The target is a family 2 N-acetylmuramoyl-L-alanine amidase from Paenibacillaceae.

Target sequence, possibly a single domain: MKLVDLRGKLPIHKTKRYKTRRLTDIRSIAIHHSLTLTGSPEAFATYHVSTNGWPGIAYAFVVQRDGTVYKCWDPEIVTYHVGNSNKHSLGICLVGDFRSQQPTPEQYQATIELVRQLRSVIPTAQQIKGHSEYPGYSWKACPVINMNKFRDDLDQISERDEGMNASEKAAFEALERKVTSLENSKNILKKGLQEQGSTIKKQSARIAELERMHYMEVPSWAKTAVNEALAAGLIDTPSGSSYDFYRLIAVLYRAGMIKKGDV

Starting nanobody, numbered sequentially along the chain: EVQLVESGGGVVQPGRSLRLSCAASGFDFEQFQMHWVRQAPGKGLEWIGWIRVDDDTGYNPSLKSLVTISRDDSTNTLYLQMNSLRAEDTAIYYCARADPDHFQIYLDYWGKGTLVTVSS

Modelled complex:
């Protein structure tokens, strides 16, 4: 893999700094996607600093679509990439939106090589997880790749390749890509449905609130005033009016202004 | 588990001030952008503002002169100061946590809210 060292060369916050940890505090490596079709460590750092107010880029490594690996932080730096798990997790971000595309072969292989090197240097970092596999994030569409397949490829990819001829290998790899694409599509649809459900709930609550304020039963505090206005012939449809209407009728009643025969 | 507990609500007279608190637990509070949101009776959610990890703030333009958001990372507490309260400020007030590393803001955990009633 091609490694480019960007430590100390990316935008950082004027005053905020990430905390540090021991290497042995790292228990897992987190895989992310940028949720953008294109990107760069510089663009991500700018967004995290300027928009989020964070100390710097939230990933220790960024893997570009051409397979170039950018080192953004030493592993001892605790970055903000998986919430409550930040202290024990090292973050790798692949440039891409894997809801609509797949990692490139170069990007995927570079990530495999990177993770192998990191596990060698950090023996405690044995768990390899997607962002959605961390506590509290099962709803999240990140990284939207087949993590079981990734973990299998991490450990055993060369043995399977040796056991097949070129035609069988090509067919197997095509099937693997199709399975990955289907699993990604399933996860995207699930997350989209959950988001739509939340939006519908909010919209339904808003509609109900608007209807309640503008099309309501006669409230108990206005019943007497409304009954007197109806009897006086000033109104003919007591129910189904707004809060402000009933409040005004009640005020007029208290003021002694509801009188018969004014039509 | 992530918990957000609002407090400091109650009945107040118009024109008075009130400070709400949100006690956070189960996460490293200092690493998260926090939000205040309110819901008046019969209305939808209304965003009040946010505070970043660097203490910078952003407010709903209609509320900007009336509210101040602050945080104390040593006590894991988020605050909302409200001044010159009006009857229309009667609402349930929620604190919420923002998603930590997304390029989009999503409020992933919410408190149960505290009721503020402004009446004479």
């Amino acid at each position: 893999m091609k490694l480019v060292d960007l430590r100390g060369k990316l935008p950082i916050h004027k005053t905020k700094r990430y905390k540090t940890r021991r290497l042995t505090d790292i228990r897992s490596i987190a895989i992310h996607h940028s949720l953008t079709l294109t990107g760069s460590p510089e663009a991500f750092a700018t967004y995290h600093v300027s928009t989020n107010g964070w100390p710097g880029i939230a990933y220790a490594f960024v893997v570009q679509r051409d397979g170039t690996v950018y080192k953004c932080w030493d592993p001892e730096i605790v970055t903000y990439h998986v919430g409550n798990s930040n202290k024990h997790s090292l973050g790798i971000c692949l440039v891409g939106d894997f809801r609509s595309q797949q990692p490139t072969p170069e990007q995927y292989q570079a990530t495999i090589e990177l993770v192998r090197q990191l596990r060698s240097v950090i023996p405690t970092a044995q768990q390899i997880k997607g962002h959605s596999e961390y506590p509290g994030y099962s709803w999240k569409a990140c990284p939207v790749i087949n993590m079981n397949k990734f973990r299998d490829d991490l450990d055993q990819i060369s043995e399977r390749d040796e056991g097949m001829n070129a035609s069988e290998k090509a067919a197997f790899e095509a099937l693997e890509r199709k399975v990955t694409s289907l699993e990604n599509s399933k996860n995207i649809l699930k997350k989209g449905l959950q988001e739509q459900g939340s939006t519908i709930k909010k919209q339904s609550a808003r509609i109900a609130e608007l209807e309640r304020m503008h099309y309501m039963e006669v409230p108990s505090w206005a019943k007497t005033a409304v009954n007197e206005a109806l009897a006086a012939g000033l109104i003919d449809t007591p129910s189904g009016s707004s809060y402000d209407f009933y409040r005004l009728i009640a005020v007029l009643y208290r003021a002694g202004m509801i009188k018969k025969g004014d039509v | 588990e992530v918990q957000l507990v609002e407090s400091g609500g109650g009945v107040v007279q118009p024109g008075r001030s009130l400070r709400l608190s949100c006690a956070a637990s189960g996460f490293d509070f200092e690493q998260f952008q926090m939000h205040w949101v309110r819901q008046a009776p019969g209305k939808g959610l209304e965003w009040i503002g946010w505070i970043r990890v660097d203490d910078d703030t952003g407010y709903n333009p209609s509320l900007k002169s009336l509210v101040t958001i602050s945080r104390d990372d040593s006590t894991n507490t988020l605050y909302l100061q409200m001044n010159s309260l009006r009857a229309e400020d009667t609402a349930i007030y929620y604190c919420a946590r923002a998603d930590p590393d997304h390029f989009q803001i999503y409020l992933d955990y919410w408190g149960k809210g505290t009721l503020v009633t402004v009446s004479s």

All structures and binding effects described here are computed, not measured.

Step 1 is Q33R+D101G+F103P. In the starting binder, F103 in CDR3 rests against target S34 and Y47, while Q33 and D101 only graze target N52 and K140, respectively. For this variant, the predicted affinity declines sharply, and the starting design stays. The variant cannot be placed reliably on the target. Losing the aromatic ring may matter, and glycine and proline could also reshape the loop.

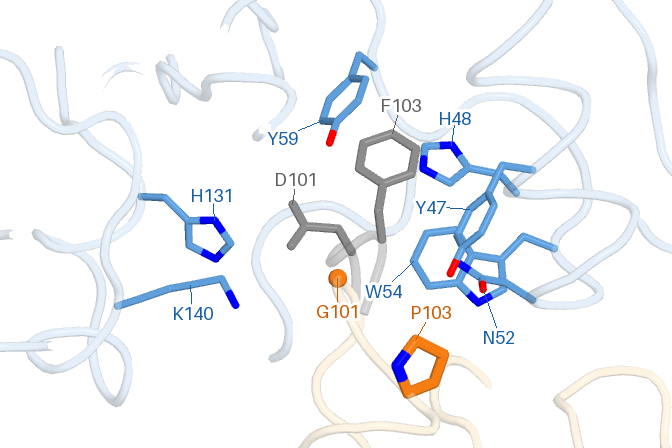
F103P and D101G laid onto the earlier pose, with old side chains gray, new ones orange and target residues, including Y47, H131 and K140, blue. These views use one predicted model apiece and draw its polar contacts as dashes; the discussion ignores those that don't recur across predictions.

Step 2 makes G26T+F32Y in CDR1, where G26 brushes target N84 and F32 lies against target G83. With these mutations, the binder's computed affinity slips, and neither is kept. T26 remains marginal, while Y32 keeps the packing and adds hydrogen bonds to target N84. The contacts do not explain the decline, though burying a hydroxyl can cost more than its bonds repay.

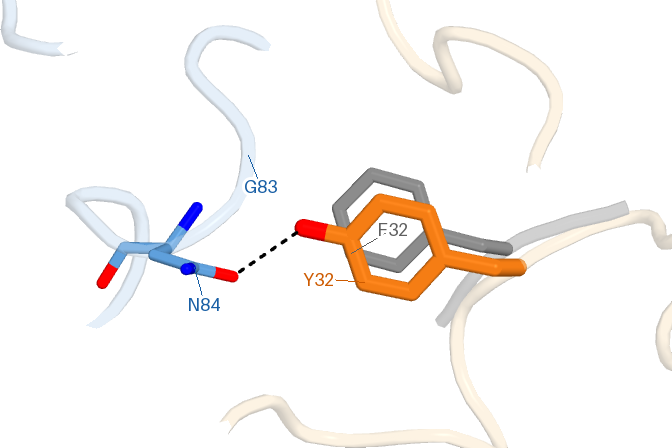
F32Y beside target G83 and N84.

Step 3, G26Y+D99Y, replaces the same glycine and the CDR3 aspartate that forms a salt bridge with target K140. Set against the best design so far, the variant is predicted to be a roughly equivalent binder, and it is not adopted. Y99 hydrogen-bonds to target H131 and packs against H131, Y137 and K140, while the backbone of Y26 bonds to target N84. These gains may offset the lost charge pair.

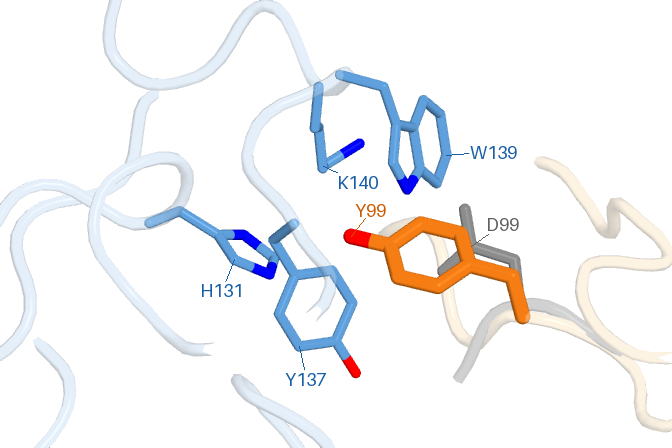
D99Y among target H131, Y137, W139 and K140, with the old binder laid onto the new pose.

Step 4 is D54S+D108L. D54 in CDR2 hydrogen-bonds to target H13 and sits against H13, K16 and G53, whereas binder D108 has no lasting contact. For this pair, modelled affinity falls steeply, and both mutations are dropped. No dependable bound structure emerges. Serine is shorter than aspartate and uncharged, so it may suit the histidine and lysine less well, although D108L could contribute.

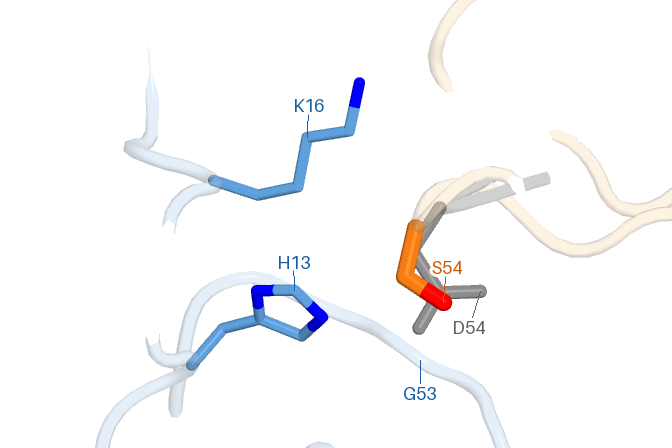
D54S with target H13, K16 and G53.

Step 5 is A98I+D101G+F103P. A98 makes no regular contact, D101 skims target K140, and F103 meets target S34 and Y47. Where these mutations are made, expected affinity drops a long way, and the starting design remains. The binding mode is again uncertain. Steps 1 and 5 share D101G+F103P, which casts suspicion on that pair without separating its members.

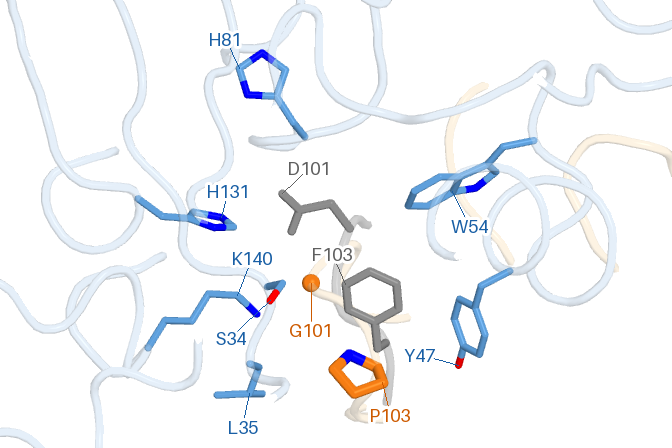
F103P and D101G laid onto the earlier pose, near target S34, Y47 and K140.

Step 6 makes P100Q+I105V in CDR3. P100 lies against target G83 and Y137, and I105 has no stable partner. Compared with the best design so far, this variant is predicted to be a stronger binder, and both mutations are carried forward. In a shifted pose, Q100 packs against target W54 and Y80 and hydrogen-bonds to N86 and the G83 backbone. Binder R97 gains a bond to target Y137 and binder H102 reaches target F44 and H48, while F103 leaves target S34. V105 stays out of contact, so glutamine's reach and its hydrogen-bonding amide are a plausible cause, though untested alone.

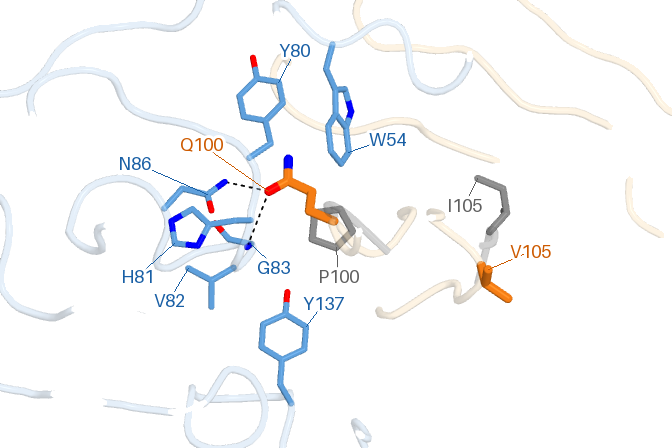
P100Q and I105V with target W54, Y80, G83, N86 and Y137.

Step 7 is G58K+D99L+Q104R. G58 has no persistent contact, D99 pairs with target K140, and Q104 bonds to target N52 and rests against N52 and W54. For this variant, the computed affinity improves, making it the best design so far. L99 packs against target Y137, W139 and K140, K58 finds no partner, and R104 sits near the like-charged target R99. The pose moves again: binder Q100 trades target Y80, G83 and N86 for N52, and binder D101 bonds to target H131. Leucine plausibly suits the two aromatic rings and the lysine's hydrocarbon stem, but the gain belongs to the three mutations together.

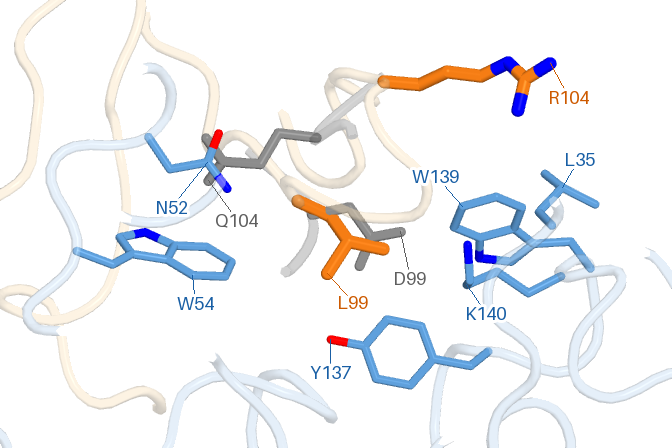
D99L and Q104R with target N52, W54, Y137, W139 and K140.

Step 8 is F27S+D55G. F27 in CDR1 lightly touches target N84, and D55 in CDR2 holds no steady contact. With both changes, the binder's predicted affinity climbs, and they are kept. S27 is as peripheral as F27 was and G55 gains no partner, so the contacts offer no explanation. An effect on loop shape is possible.

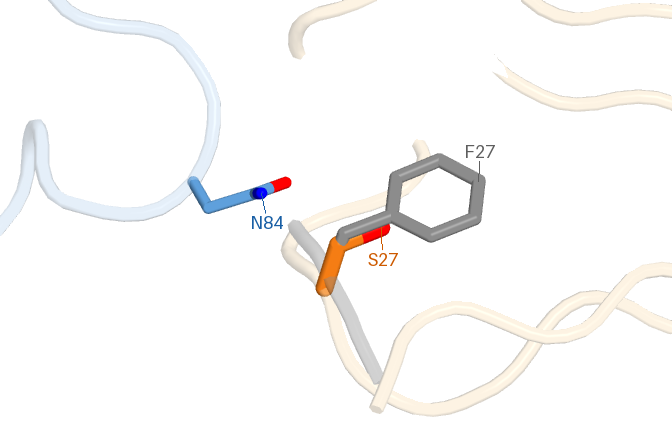
F27S near target N84, with the old binder laid onto the new pose.

Step 9, S27F+E30D, restores phenylalanine where S27 grazes target N84 and shortens the glutamate that forms a salt bridge with target K19. Against the best design so far, the variant is modelled as a much weaker binder and is set aside. D30 keeps the bridge and F27 remains marginal, but the pose shifts. Binder H102 gains packing with target H48, while R97, L99 and D101 lose contacts with target Y137, K140 and H131, respectively. The shorter acid may pull the binder out of position, though the reversal at 27 could also matter.

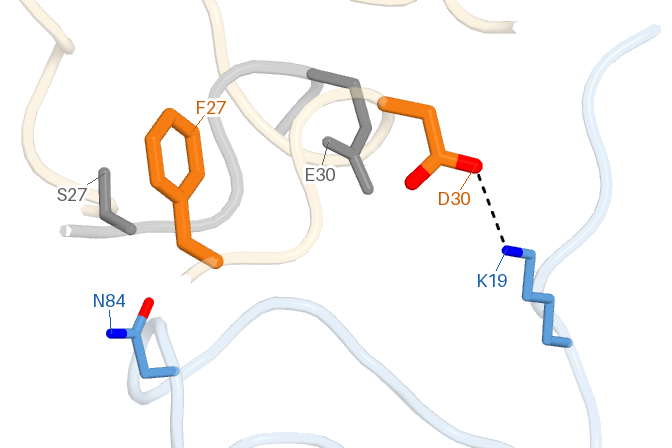
E30D and S27F with target K19 and N84.

Step 10 is Q31Y+L99H. Q31 in CDR1 leans on target Y80 and bonds to N86, and L99 covers target Y137, W139 and K140. For this variant, expected affinity declines heavily, so neither mutation stays. Y31 spreads over target Y80, G83, N84, N86 and K87 without the N86 bond, and H99 keeps leucine's partners while bonding to K140. Binder G26 and S27 gain bonds to target N84, but R97 loses its bonds to target N84 and Y137, and Q100 its bond to target W54. The new contacts seem to come at the expense of more useful ones in CDR3.

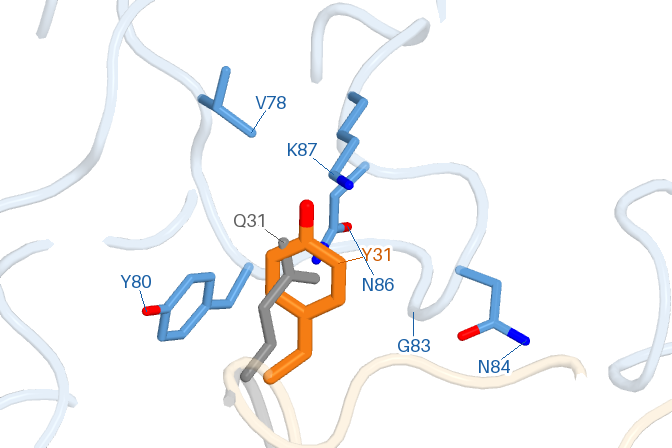
Q31Y with target Y80, G83, N84, N86 and K87.

Step 11 is F32A+Q100T+D108R. F32 rests on target G83, Q100 packs and bonds with target N52 and W54, and D108 skirts target Y137 and W139. Where all three are changed, computed affinity plunges, and the variant is discarded. It has no trustworthy pose. Alanine and threonine may be too short to keep the old contacts, and the charge reversal at 108 could further disturb CDR3.

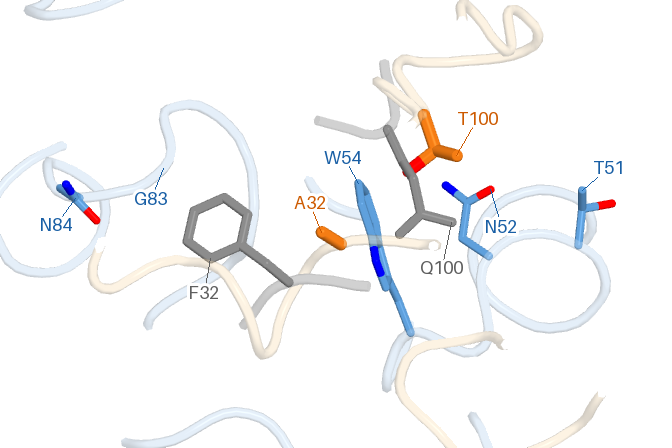
Q100T and F32A with target N52, W54 and G83.

Step 12 is L99F+Y106F. L99 sits against target Y137, W139 and K140, and binder Y106 also meets W139. Relative to the best design so far, this is predicted to be a far weaker binder, and it is not kept. F99 retains leucine's partners, but F106 loses its hold. Binder R97, D101 and H102 also lose contacts with target Y137, H131 and C142, respectively. A bulkier ring at 99 may displace its neighbours, or the hydroxyl at 106 may help position the loop.

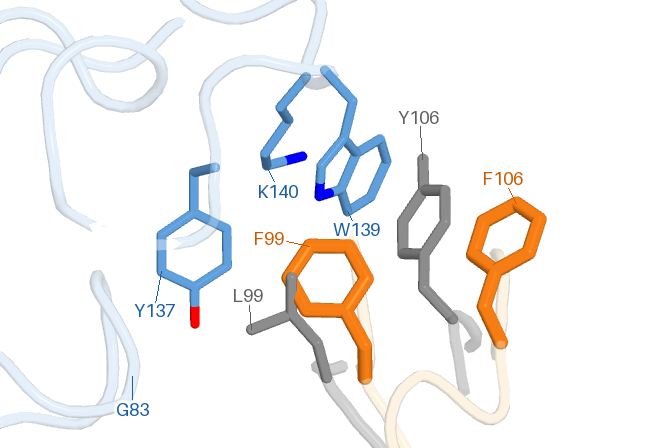
L99F and Y106F with target Y137, W139 and K140.

Step 13 is Q31Y+H102T+Y106Q. Q31 engages target Y80 and N86, H102 bonds to the backbone of target H33 and packs against L35 and C142, and Y106 lies on target W139. For this combination, modelled affinity declines greatly, and nothing is carried forward. In an altered pose, Y31 meets target Y80, G83 and N86, T102 moves to target H48, and Q106 hardly reaches W139. New CDR1 backbone bonds form with target N84, but binder R97 loses its bonds, as it did with Q31Y in step 10. Removing the rings at 102 and 106 probably loosens CDR3 as well.

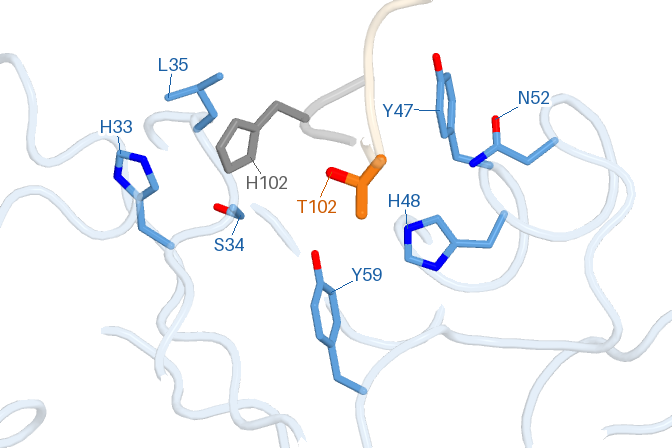
H102T with target H33, L35 and H48.

Step 14 is D54L+H102E. D54 engages target H13, K16 and G53, and H102 sits among target H33, L35 and C142. With these substitutions, predicted affinity falls markedly, and the best design so far stands. No reliable complex is obtained. Leucine cannot reproduce aspartate's hydrogen bond, and glutamate may bring an unwelcome charge beside the target's nonpolar side chains. Either change could be responsible.

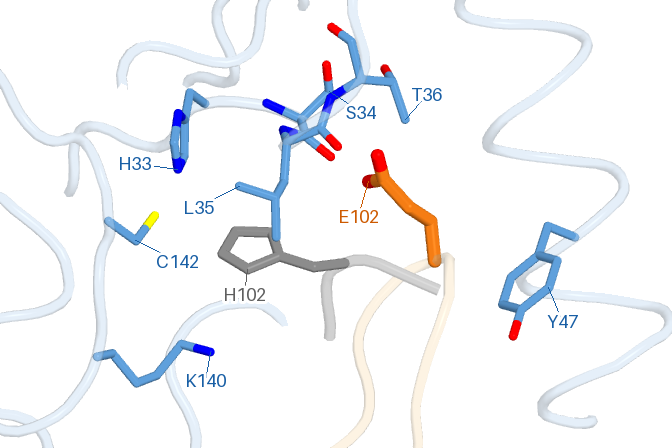
H102E laid onto the earlier pose, near target H33, L35 and C142.

Step 15 is F103I+D108S. F103 nestles against target T36, F44 and Y47, with its backbone bonded to Y47, while D108 only skims target Y137 and W139. Set beside the best design so far, the variant is expected to bind much more weakly and is dropped. I103 packs against target L35 instead, and S108 has no regular partner. As the pose changes, binder R97, L99 and Q100 lose interactions too. Isoleucine probably fits the aromatic patch less well than a flat ring, consistent with the proline variants in steps 1 and 5.

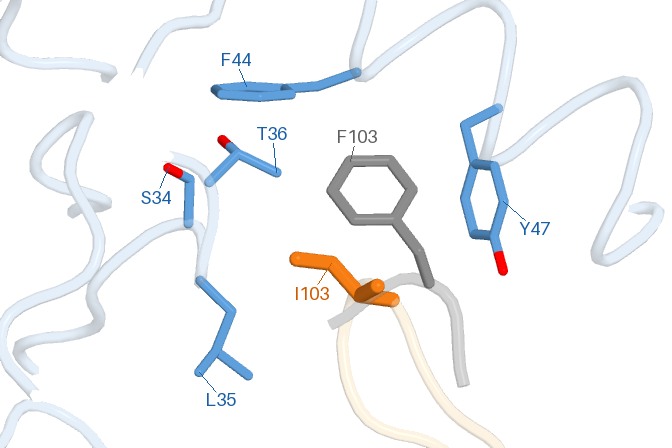
F103I with target L35, T36, F44 and Y47.

Step 16, Q100P+R104Q, restores two starting residues. Q100 bonds and packs with target N52 and W54, and R104 lies near target R99. For this variant, the computed affinity declines steeply, and both reversals are rejected. P100 keeps only packing against target W54, and Q104 brushes target W139. The pose shifts, giving binder H102 a bond to target Y59 but costing contacts at binder D54, R97 and L99. Proline lacks glutamine's hydrogen-bonding groups, a loss that may outweigh any relief from charge repulsion at 104.

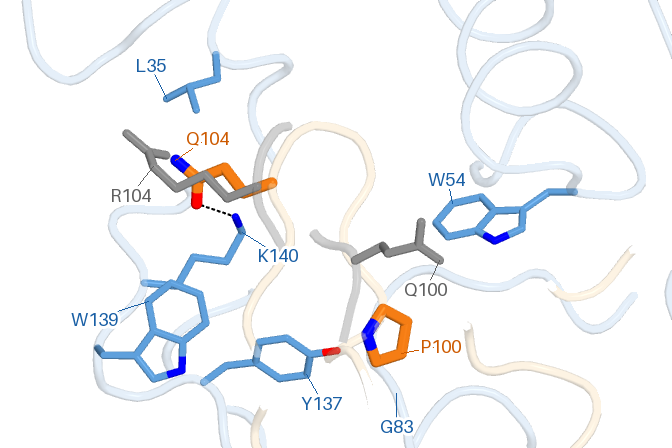
Q100P and R104Q near target W54, Y137 and W139, with the old binder laid onto the new pose.

The best design overall comes from step 8. It carries F27S+D55G+G58K+D99L+P100Q+Q104R+I105V, has a confidently modelled interface, and is predicted to bind far better than the start.

Final sequence: EVQLVESGGGVVQPGRSLRLSCAASGSDFEQFQMHWVRQAPGKGLEWIGWIRVDGDTKYNPSLKSLVTISRDDSTNTLYLQMNSLRAEDTAIYYCARALQDHFRVYLDYWGKGTLVTVSS

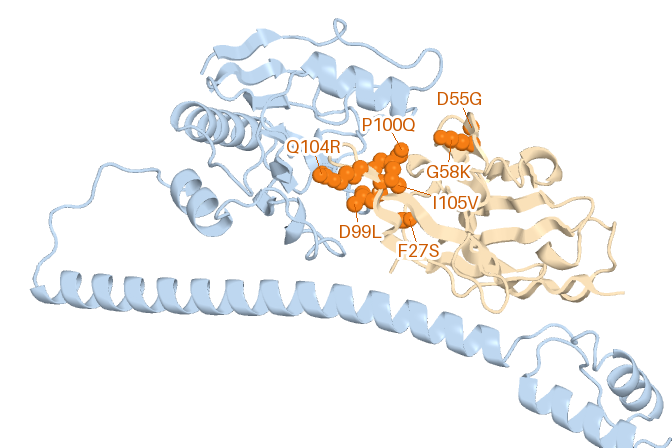
The whole final complex, with the target pale blue, the binder pale orange and side chains that differ from the start as orange spheres.

Against this target, the predictions favor a CDR3 that mixes packing with well-placed polar groups. That means an aliphatic leucine at 99 against target Y137, W139 and K140, a long amide at 100 for target N52 and W54, and an acid at 101 for target H131 and K140. Histidine at 102 fits among target H33, L35 and C142, phenylalanine at 103 meets target T36, F44 and Y47, and tyrosine at 106 covers target W139. Binder R97 bonds to target N84 and Y137, and the latter bond repeatedly disappears in variants predicted to bind more weakly.

In the other loops, the predictions favor keeping the acids E30, for target K19, and D54, for target H13 and K16. Binder Q31 and F32 supply an amide and a ring along target Y80, G83 and N86, while R52 and V53 hold the target stretch from S50 to W54.

The disfavored variants include those that shorten the binder's acid at 30, put tyrosine at 31, replace F32 or D54, return proline to 100, or remove the rings at 102 and 103. Each of these changes comes with other mutations, so its individual role is inferred. Extra local contacts are a poor guide to predicted affinity when they cost CDR3 its existing interactions.